What gives this site its character is an arginine in a loop at the edge of a strand, which the light chain of the starting antibody meets with acidic side chains. It belongs to an integrase from the bacterium Ruegeria, and the chain shown may be one domain of the whole protein.

Target, the integrase: MTEHHETSAHYKRVLFTLGRYRVAVCKDDLQWLFQQRVTVRTCAGARWRNLGYCTTRNALLRFQHRFLGVSSPELAALPDTFKAGGWN
Starting antibody, heavy and light variable domains: VH: EVQLLESGGGLVQPGGSLRLSCAASGFTFSYQAMSWVRQAPGKGLEWVSAISDGGGTTYYADSVKGRFTISRDNSKNTLYLQMNSLRDEDTAVYYCAKVLGGGSNGRFADWGQGTLVTVSS VL: DIQMTQSPSSLSASVGDRVTITCQASQDNDAFVNWYQQRPGKAPKLLIFEDDLLQTGVPSRFSGSGSGTDFTFTISSLQPEDIATYYCQQAYNGIVTFGQGTKLEIK

Backbone model:
């Protein structure tokens, strides 16, 4: 419902999505989130689950490989470390 | 292409030991959790053990705890299963599998063809 | 410990039939179920993961659904090459459990 919650389907600070997974910028602009889409089980339930909180691209890469088994150009395009203020 | 090749199976007496190996290629081995799954003749699949990508965390089925040790050598892209104090019920084809996912969605995406372990007096 | 109970243990069906196999977890772990096919003499093959996602290269006649403790695997139109044993599987807290298997034969 609200677009500003990190677990919302409508969260705007999403960098990319691959299947049931996505990488987003946390609401406090401190780190990347590796998230999993979940089946809605309640009317008020979150639509995405946080699996990892990462300040480095290598940490995100380990999550993406762990859950998807592949690299991606979108991940490769990220800087080596999270940089505050790099997102609109 | 992912390839997993198990070896080290054979005939052993109860109380004996064997070490299984699984040579991995076609993926970044050090990024993936790995697992052993076995199947007794004519029976279903039984999970045996799993190991995290760095080797720092290991998990075992109750039926093998204390007797089996899973390990890996990421520099050689090889997974191991040390099996001690073998019993008749350990007779099975042992499969090596690449694991994707975490503790609530872990899945076996790729499998080897298996190696037969026969425990018989 | 989690038990995964599959039904039926075996079944026979005709080419073109819709086939349904169920899997029940002994408790709700908020965990996904995966489905495997094992043809005679072969290693298992992942077909469906995370309840309902189709593994790459798997025909669209295979599908999965369910949540909580009750999960369903469906073949929409049975083909001769689908003769196999099918297994469900769940992981929870690093422990993995398979269902007992369902042997599928063609009439």
């Amino acid at each position: 419902m609200t677009e500003h919650h990190e677990t919302s389907a409508h969260y705007k600070r999403v960098l990319f999505t691959l299947g049931r997974y996505r990488v987003a910028v946390c609401k406090d602009d401190l780190q990347w989130l590796f998230q999993q889409r979940v089946t809605v089980r309640t009317c008020a339930g979150a639509r995405w689950r946080n699996l990892g909180y990462c300040t480095t691209r290598n940490a995100l890469l380990r999550f993406q490989h762990r859950f998807l088994g592949v690299s991606s150009p979108e991940l490769a395009a990220l800087p080596d470390t999270f940089k505050a203020g790099g997102w609109n | 292409e992912v390839q997993l090749l198990e070896s080290g199976g054979g005939l052993v007496q109860p109380g004996g030991s064997l070490r299984l190996s699984c040579a991995a290629s076609g993926f970044t081995f050090s990024y993936q959790a790995m697992s052993w799954v076995r199947q007794a003749p004519g029976k279903g699949l039984e999970w045996v053990s799993a190991i995290s990508d760095g080797g720092g965390t290991t998990y075992y089925a109750d039926s093998v705890k204390g007797r089996f040790t899973i390990s890996r050598d990421n520099s050689k892209n090889t997974l191991y299963l040390q099996m001690n104090s073998l019993r008749d019920e350990d007779t099975a084809v042992y499969y090596c599998a690449k694991v994707l996912g975490g503790g609530s969605n872990g899945r076996f995406a790729d499998w080897g063809q298996g190696t037969l372990v026969t425990v018989s007096s | 410990d989690i038990q995964m109970t599959q039904s039926p243990s075996s079944l026979s069906a005709s080419v073109g039939d819709r086939v349904t196999i169920t899997c029940q977890a002994s408790q709700d772990n908020d965990a996904f179920v995966n489905w495997y096919q094992q043809r005679p003499g072969k290693a298992p093959k992942l077909l469906i993961f995370e309840d309902d996602l189709l593994q790459t290269g798997v025909p669209s006649r295979f599908s999965g659904s369910g949540s909580g403790t009750d999960f369903t695997f469906t073949i929409s139109s049975l083909q001769p090459e689908d003769i196999a044993t099918y297994y469900c599987q769940q992981a929870y807290n690093g422990i993995v459990t398979f269902g007992q298997g369902t042997k599928l034969e063609i009439k």

Residues are numbered sequentially along each chain, so the antibody numbers do not follow the usual antibody schemes.

The arginine is Arg20 of the target. In the starting model, light Glu50 and Asp52 both formed salt bridges with it. Glu50 also hydrogen-bonded to it through its own backbone and reached the neighboring target Tyr21, while light Phe32 and Leu53 packed against it. Close by, light Asp28 paired with target Arg41 and light Asp30 with target Arg49. The heavy chain covered a helix and the turn after it, target residues Arg62 to Gly69. There heavy Asp53 formed a salt bridge with Arg62, heavy Tyr31 packed on Arg62 and His65, and the third heavy loop lay along Arg66, Phe67 and Gly69. The surface is thus rich in positive charge, with greasy and aromatic patches between.

None of this was measured: the structures and the effects on binding alike came out of a structure prediction model, not a laboratory. In each trial, substitutions were made in the best design so far, called the incumbent, and the result was compared with it.

Trial 1 combined two substitutions, heavy Leu100 to Trp in the third heavy loop and light Glu50 to Asp in the second light loop. The pair came out far behind the incumbent in the prediction. Leu100 had packed on target Gly69, and Glu50 had held Arg20 and Tyr21. The model gave no trustworthy placement for the variant, so its new contacts cannot be read. Aspartate keeps the negative charge but is shorter, and tryptophan is much bulkier than leucine; either change of size may have hurt, and the trial cannot say which.

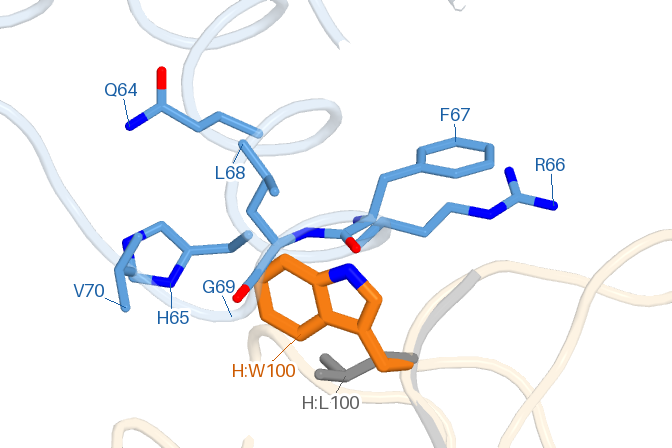
Heavy Leu100 to Trp, laid onto the earlier design's pose, with the old side chain in gray, the new one in orange and target residues including Arg66, Phe67, Leu68 and Gly69 in blue. Throughout, dashed lines are the polar contacts of just the one model drawn; the text counts only contacts that most of the models share.

Trial 2 again began from the starting design, with heavy Ser30 to Tyr in the first heavy loop and heavy Gly102 to Asp in the third. This version came out ahead in the prediction and became the incumbent. Ser30 had hydrogen-bonded to target Arg62 through its backbone, whereas Tyr30 only grazed that residue. Gly102 had brushed Arg66 and Phe67; Asp102 packed on Phe67. Glycine has no side chain to offer, so the added contact at 102 may have helped, though the two substitutions were never separated.

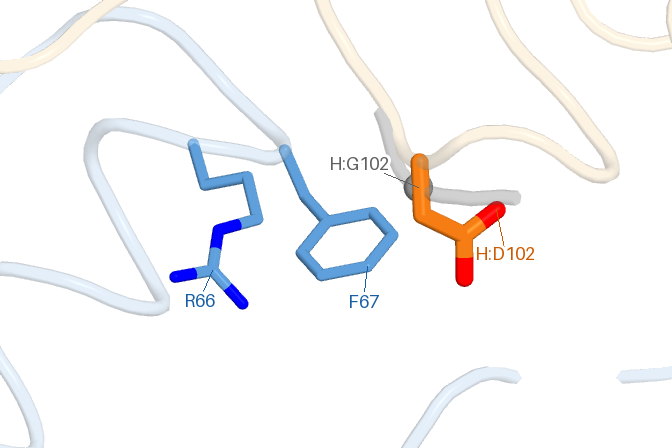
Heavy Gly102 to Asp, drawn with target Arg66 and Phe67.

Trial 3 carried heavy Leu100 to Val and light Asp30 to Ser, the latter in the first light loop. In the prediction it fell far behind, and the incumbent stayed. Leu100 now packed on target Leu68 and Gly69, while Asp30 formed salt bridges with Arg41 and Arg49. No reliable pose emerged for the variant. Serine carries no charge to set against those arginines, and valine is smaller than leucine, so either loss is a plausible cause.

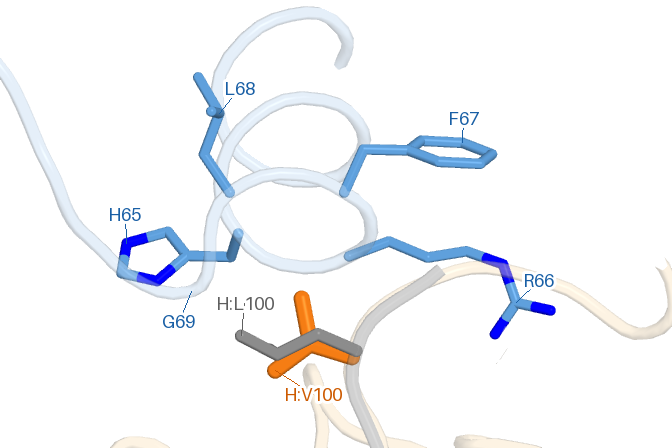
Heavy Leu100 to Val, drawn with target His65, Arg66, Phe67, Leu68 and Gly69.

Trial 4 made a single substitution near the end of the third heavy loop, Arg107 to Lys. It came out behind in the prediction, so Arg107 was kept. The arginine side chain had hydrogen-bonded to the backbone of target Phe67, and lysine merely skimmed that residue. Both side chains are positively charged, which suggests that charge alone does not satisfy this position.

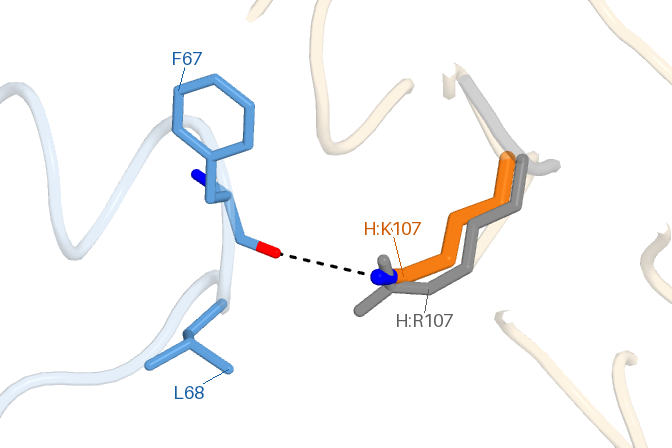
Heavy Arg107 to Lys, drawn with target Phe67 and Leu68.

Trial 5 turned to the second light loop, with light Leu53 to Ala as its only substitution. The variant came out ahead in the prediction and replaced the incumbent. Leu53 had packed on target Arg20; Ala53 made no lasting contact with the target. The lost packing was evidently dispensable in the model, perhaps because a greasy side chain offers little to a charged arginine that already has acidic partners.

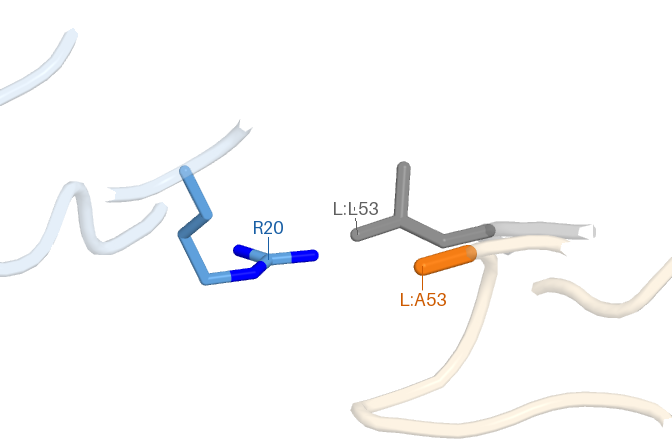
Light Leu53 to Ala, drawn with target Arg20.

Trial 6 paired heavy Gln32 to Leu, in the first heavy loop, with light Asp51 to Thr, in the second light loop. Together they came out ahead in the prediction and were carried forward. The Gln32 side chain had hydrogen-bonded to the backbone of target His65, while Leu32 just touched His65 and Arg66. Light residue 51 had no steady contact before or after. On paper a hydrogen bond was lost, so the contacts do not account for the gain, and it cannot be assigned to either substitution.

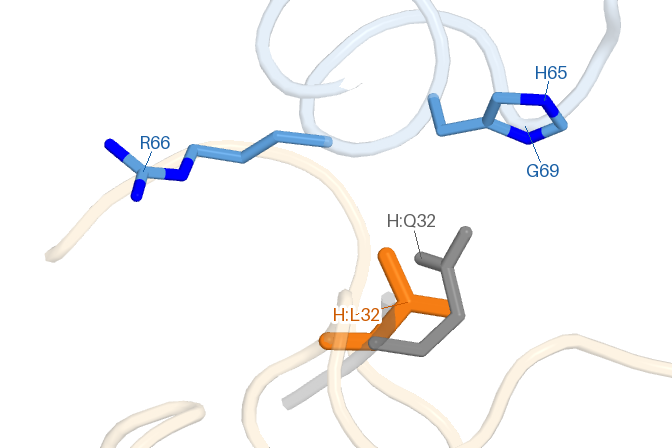
Heavy Gln32 to Leu, drawn with target His65, Arg66 and Gly69.

Trial 7 made three substitutions in the heavy chain: Gly54 to Ser in the second loop, and Gly103 to Lys and Asn105 to Gln in the third. The result was level with the incumbent in the prediction, which therefore stayed. Positions 54 and 103 had no steady contact with the target in either version. Asn105 had lightly touched Tyr21, Gln36 and Phe67, and Gln105 hydrogen-bonded to Gln36. Both are uncharged amides, glutamine being the longer, so the new bond is chemically reasonable even though it brought no predicted gain here.

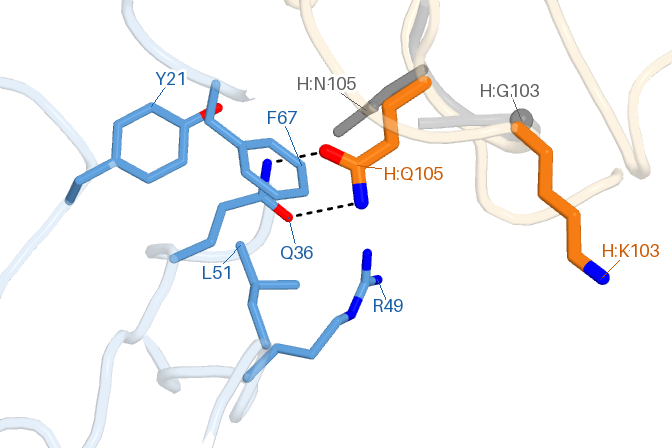
Heavy Asn105 to Gln and Gly103 to Lys, drawn with target Tyr21, Gln36, Arg49, Leu51 and Phe67.

Trial 8 combined heavy Gly103 to Lys and heavy Gly106 to Tyr, both in the third heavy loop, with light Val96 to Thr in the third light loop. The triple variant came out ahead in the prediction and became the incumbent. None of these positions held a steady contact with the target, before or after. The contacts therefore leave the gain unexplained; an effect on the antibody's own loops is possible but not shown. Nor can the credit be divided among the three.

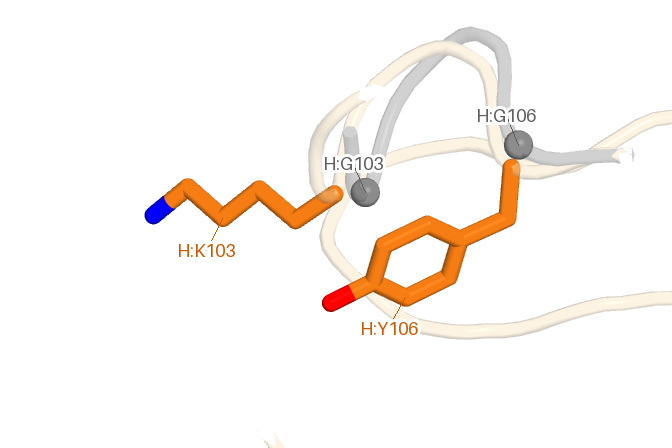
Heavy Gly103 to Lys and Gly106 to Tyr, with no target residue close enough to be drawn.

Trial 9 placed heavy Gly54 to Ser and heavy Asn105 to Gln in the new incumbent. Nothing separated the two designs in the prediction, and the incumbent was retained. Ser54 stayed clear of the target, as Gly54 had. Gln105 once more exchanged the light touches of Asn105 for a hydrogen bond to target Gln36, with no visible benefit.

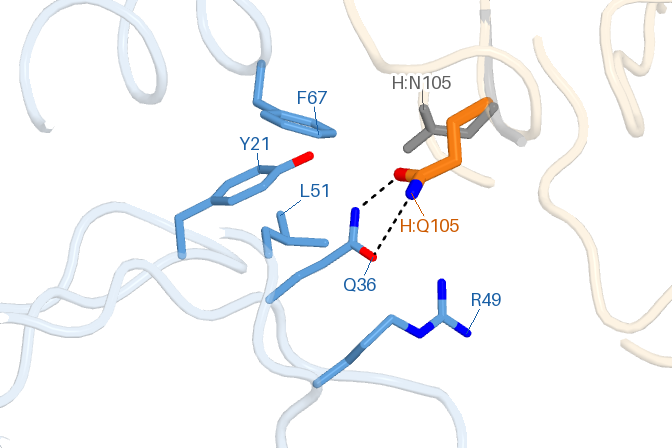
Heavy Asn105 to Gln, drawn with target Tyr21, Gln36, Arg49, Leu51 and Phe67.

Trial 10 joined heavy Asn105 to Gln with heavy Thr57 to Ser, in the second heavy loop. It finished about even with the incumbent in the prediction, and no change was adopted. Residue 57 had no steady target contact in either form, and both side chains are small and carry a hydroxyl. Gln105 bonded to Gln36 and also packed on Phe67, yet even this fuller contact left the ranking where it was.

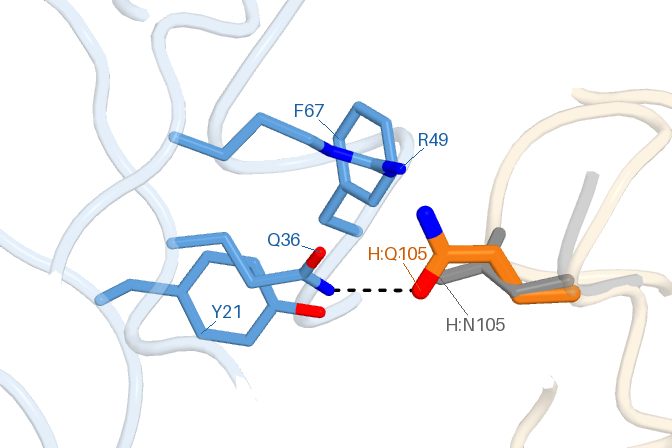
Heavy Asn105 to Gln, drawn with target Tyr21, Gln36, Arg49 and Phe67.

Trial 11 set heavy Asn105 to Gln beside light Ala91 to Ser, in the third light loop. The prediction again put the variant on a par with the incumbent, which stayed in place. Light residue 91 made no steady contact as alanine or as serine. Gln105 hydrogen-bonded to target Gln36 and packed on Phe67, as in the previous trial.

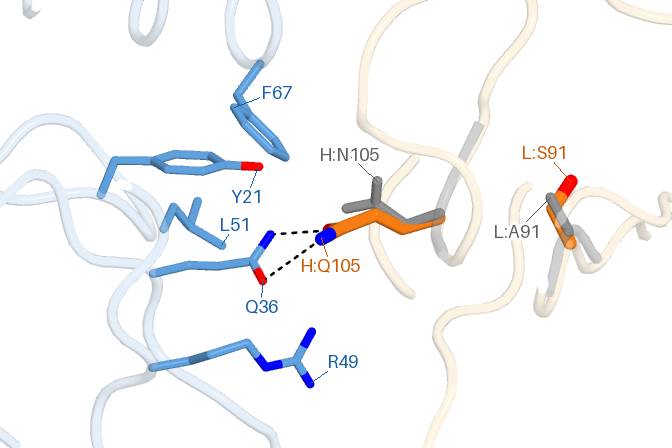
Heavy Asn105 to Gln and light Ala91 to Ser, drawn with target Tyr21, Gln36, Arg49, Leu51 and Phe67.

Trial 12 changed the first loop of each chain, with heavy Leu32 to Trp and light Phe32 to Leu. The variant came out far behind in the prediction and was dropped. Trp32 did gain packing on target His65 and Arg66, but light Leu32 kept Arg20 and lost Gln36. Elsewhere, heavy Tyr30 lost its packing on Arg62, Tyr31 on His65 and Leu100 on Gly69. The bulk of tryptophan may have pushed its neighbors out of place, although the light-chain substitution could have contributed.

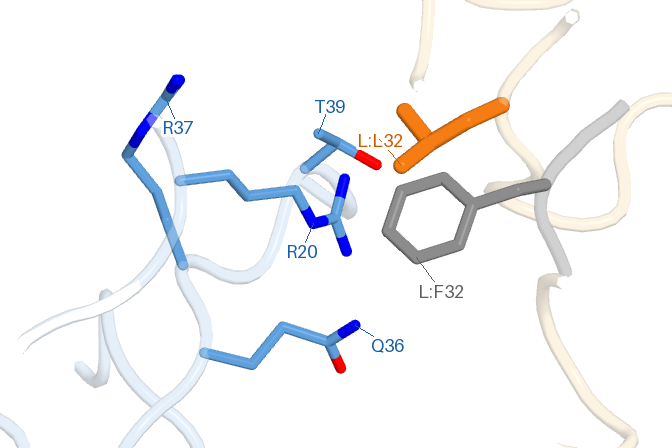
Light Phe32 to Leu, drawn with target Arg20, Gln36, Arg37 and Thr39.

Trial 13 tested heavy Tyr30 to Val together with light Phe32 to Trp. It came out behind in the prediction, leaving the incumbent in place. Tyr30 had packed on target Arg62, which Val30 scarcely met. Light Trp32 held on to Gln36 but gave up Arg20. Heavy Tyr31 gained packing on Leu61 and heavy Leu32 on Arg66, without rescuing the ranking. Valine is small and has no aromatic ring to lay against Arg62, which may be part of the cost.

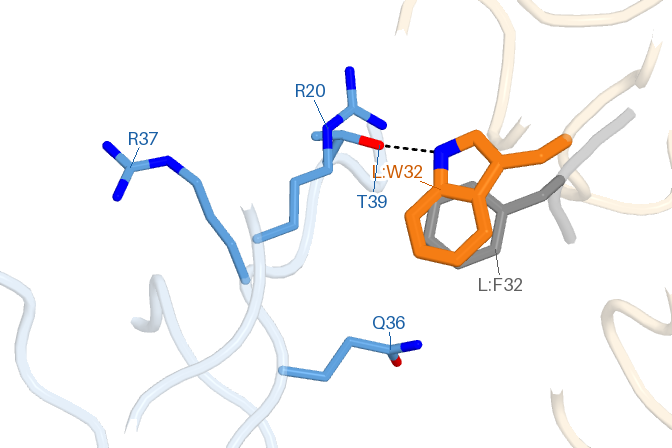
Light Phe32 to Trp, drawn with target Arg20, Gln36, Arg37 and Thr39.

Trial 14 returned to heavy Arg107 to Lys, alone, now in the improved background. It came out behind in the prediction once more, and Arg107 remained. This time the lysine side chain kept the hydrogen bond to the backbone of target Phe67 that arginine had made. The listed contact was preserved, so it does not explain the loss; the model's preference for arginine must rest on something those contacts do not show.

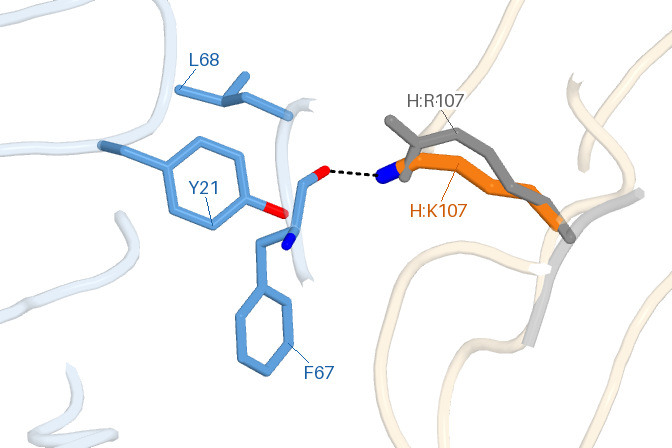
Heavy Arg107 to Lys, drawn with target Tyr21, Phe67 and Leu68.

Trial 15 brought together heavy Tyr30 to Trp, heavy Tyr31 to Leu and light Asp28 to Gly. The combination came out behind in the prediction, and the incumbent held. Trp30 only brushed target Arg62, where Tyr30 had packed, while Leu31 kept the packing of Tyr31 on Arg62 and His65. Gly28 lost the salt bridge to Arg41, and heavy Asp53 lost its own to Arg62. Glycine has no charge to offer an arginine, a likely part of the loss, but the substitutions were not tested apart.

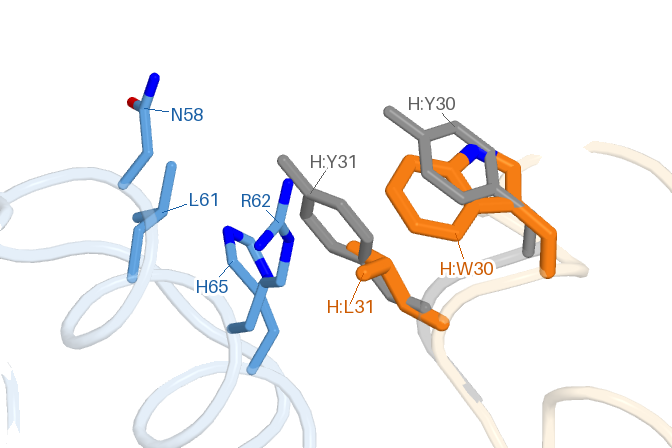
Heavy Tyr31 to Leu and Tyr30 to Trp, drawn with target Asn58, Leu61, Arg62 and His65.

Trial 16 tested heavy Asn105 to Gln by itself. The variant matched the incumbent in the prediction, so asparagine stayed. Light touches on target Tyr21, Gln36 and Phe67 gave way to a hydrogen bond with Gln36. With no other substitution present, this isolates the position: the model was indifferent between the two amides.

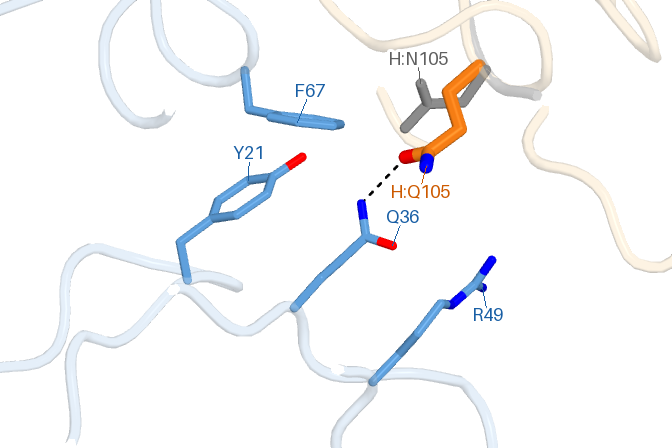
Heavy Asn105 to Gln, drawn with target Tyr21, Gln36, Arg49 and Phe67.

Trial 17 combined heavy Arg107 to Glu with light Asp28 to Phe. It came out far behind in the prediction and was not adopted. Arg107 had bonded to the backbone of Phe67, and Asp28 had formed a salt bridge with target Arg41. The model offered no dependable pose for the variant. One substitution reversed a charge and the other removed one, so both are suspects.

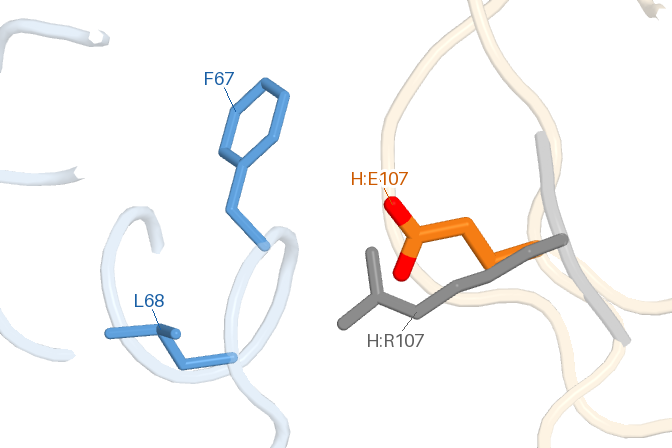
Heavy Arg107 to Glu, laid onto the earlier design's pose and drawn with target Phe67 and Leu68.

The best design overall was therefore the incumbent set in Trial 8. It carried heavy Ser30 to Tyr, Gln32 to Leu, Gly102 to Asp, Gly103 to Lys and Gly106 to Tyr, with light Asp51 to Thr, Leu53 to Ala and Val96 to Thr. It came out far ahead of the starting design in the prediction, and the model was moderately confident of its interface.

Best design, heavy and light variable domains: VH: EVQLLESGGGLVQPGGSLRLSCAASGFTFYYLAMSWVRQAPGKGLEWVSAISDGGGTTYYADSVKGRFTISRDNSKNTLYLQMNSLRDEDTAVYYCAKVLGDKSNYRFADWGQGTLVTVSS VL: DIQMTQSPSSLSASVGDRVTITCQASQDNDAFVNWYQQRPGKAPKLLIFETDALQTGVPSRFSGSGSGTDFTFTISSLQPEDIATYYCQQAYNGITTFGQGTKLEIK

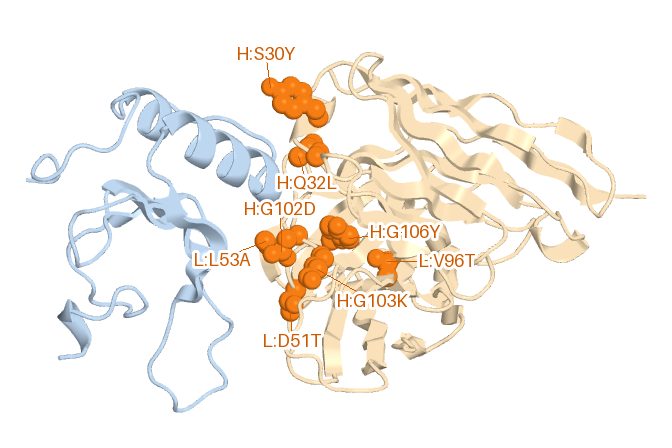
The whole final complex, with the target in pale blue, the binder in pale orange and the side chains that differ from the start as orange spheres.

What, then, does this target want from a binder? The predictions favor acidic side chains facing its arginines. In the best model, light Glu50 and Asp52 held Arg20, light Asp28 and Asp30 held Arg41, and heavy Asp53 held Arg62 and Arg66. Every variant that altered Glu50, Asp30 or Asp28 fell behind, though always alongside another substitution; Asp52 and Asp53 were never changed.

On the heavy side, the predictions favor tyrosine at 30, packed on Arg62, with valine and tryptophan both falling behind in combinations. They favor leucine at 100, against Gly69, with the same caveat, and arginine at 107, where lysine alone lost ground each time. At 32, leucine arrived with a gain and tryptophan with a large loss, neither in isolation, so added bulk there looks risky. Aspartate at 102 packed on Phe67 and came in with a gain it shared with Tyr30.

On the light side, phenylalanine at 32 spanned Arg20 and Gln36, and neither leucine nor tryptophan kept both contacts. Alanine at 53 was preferred to leucine in a clean test, so a contact lost is not always a cost. Heavy 105 accepted either amide equally. What the predictions advise against is stripping acids away from the arginines, replacing Arg107, or crowding the first heavy loop.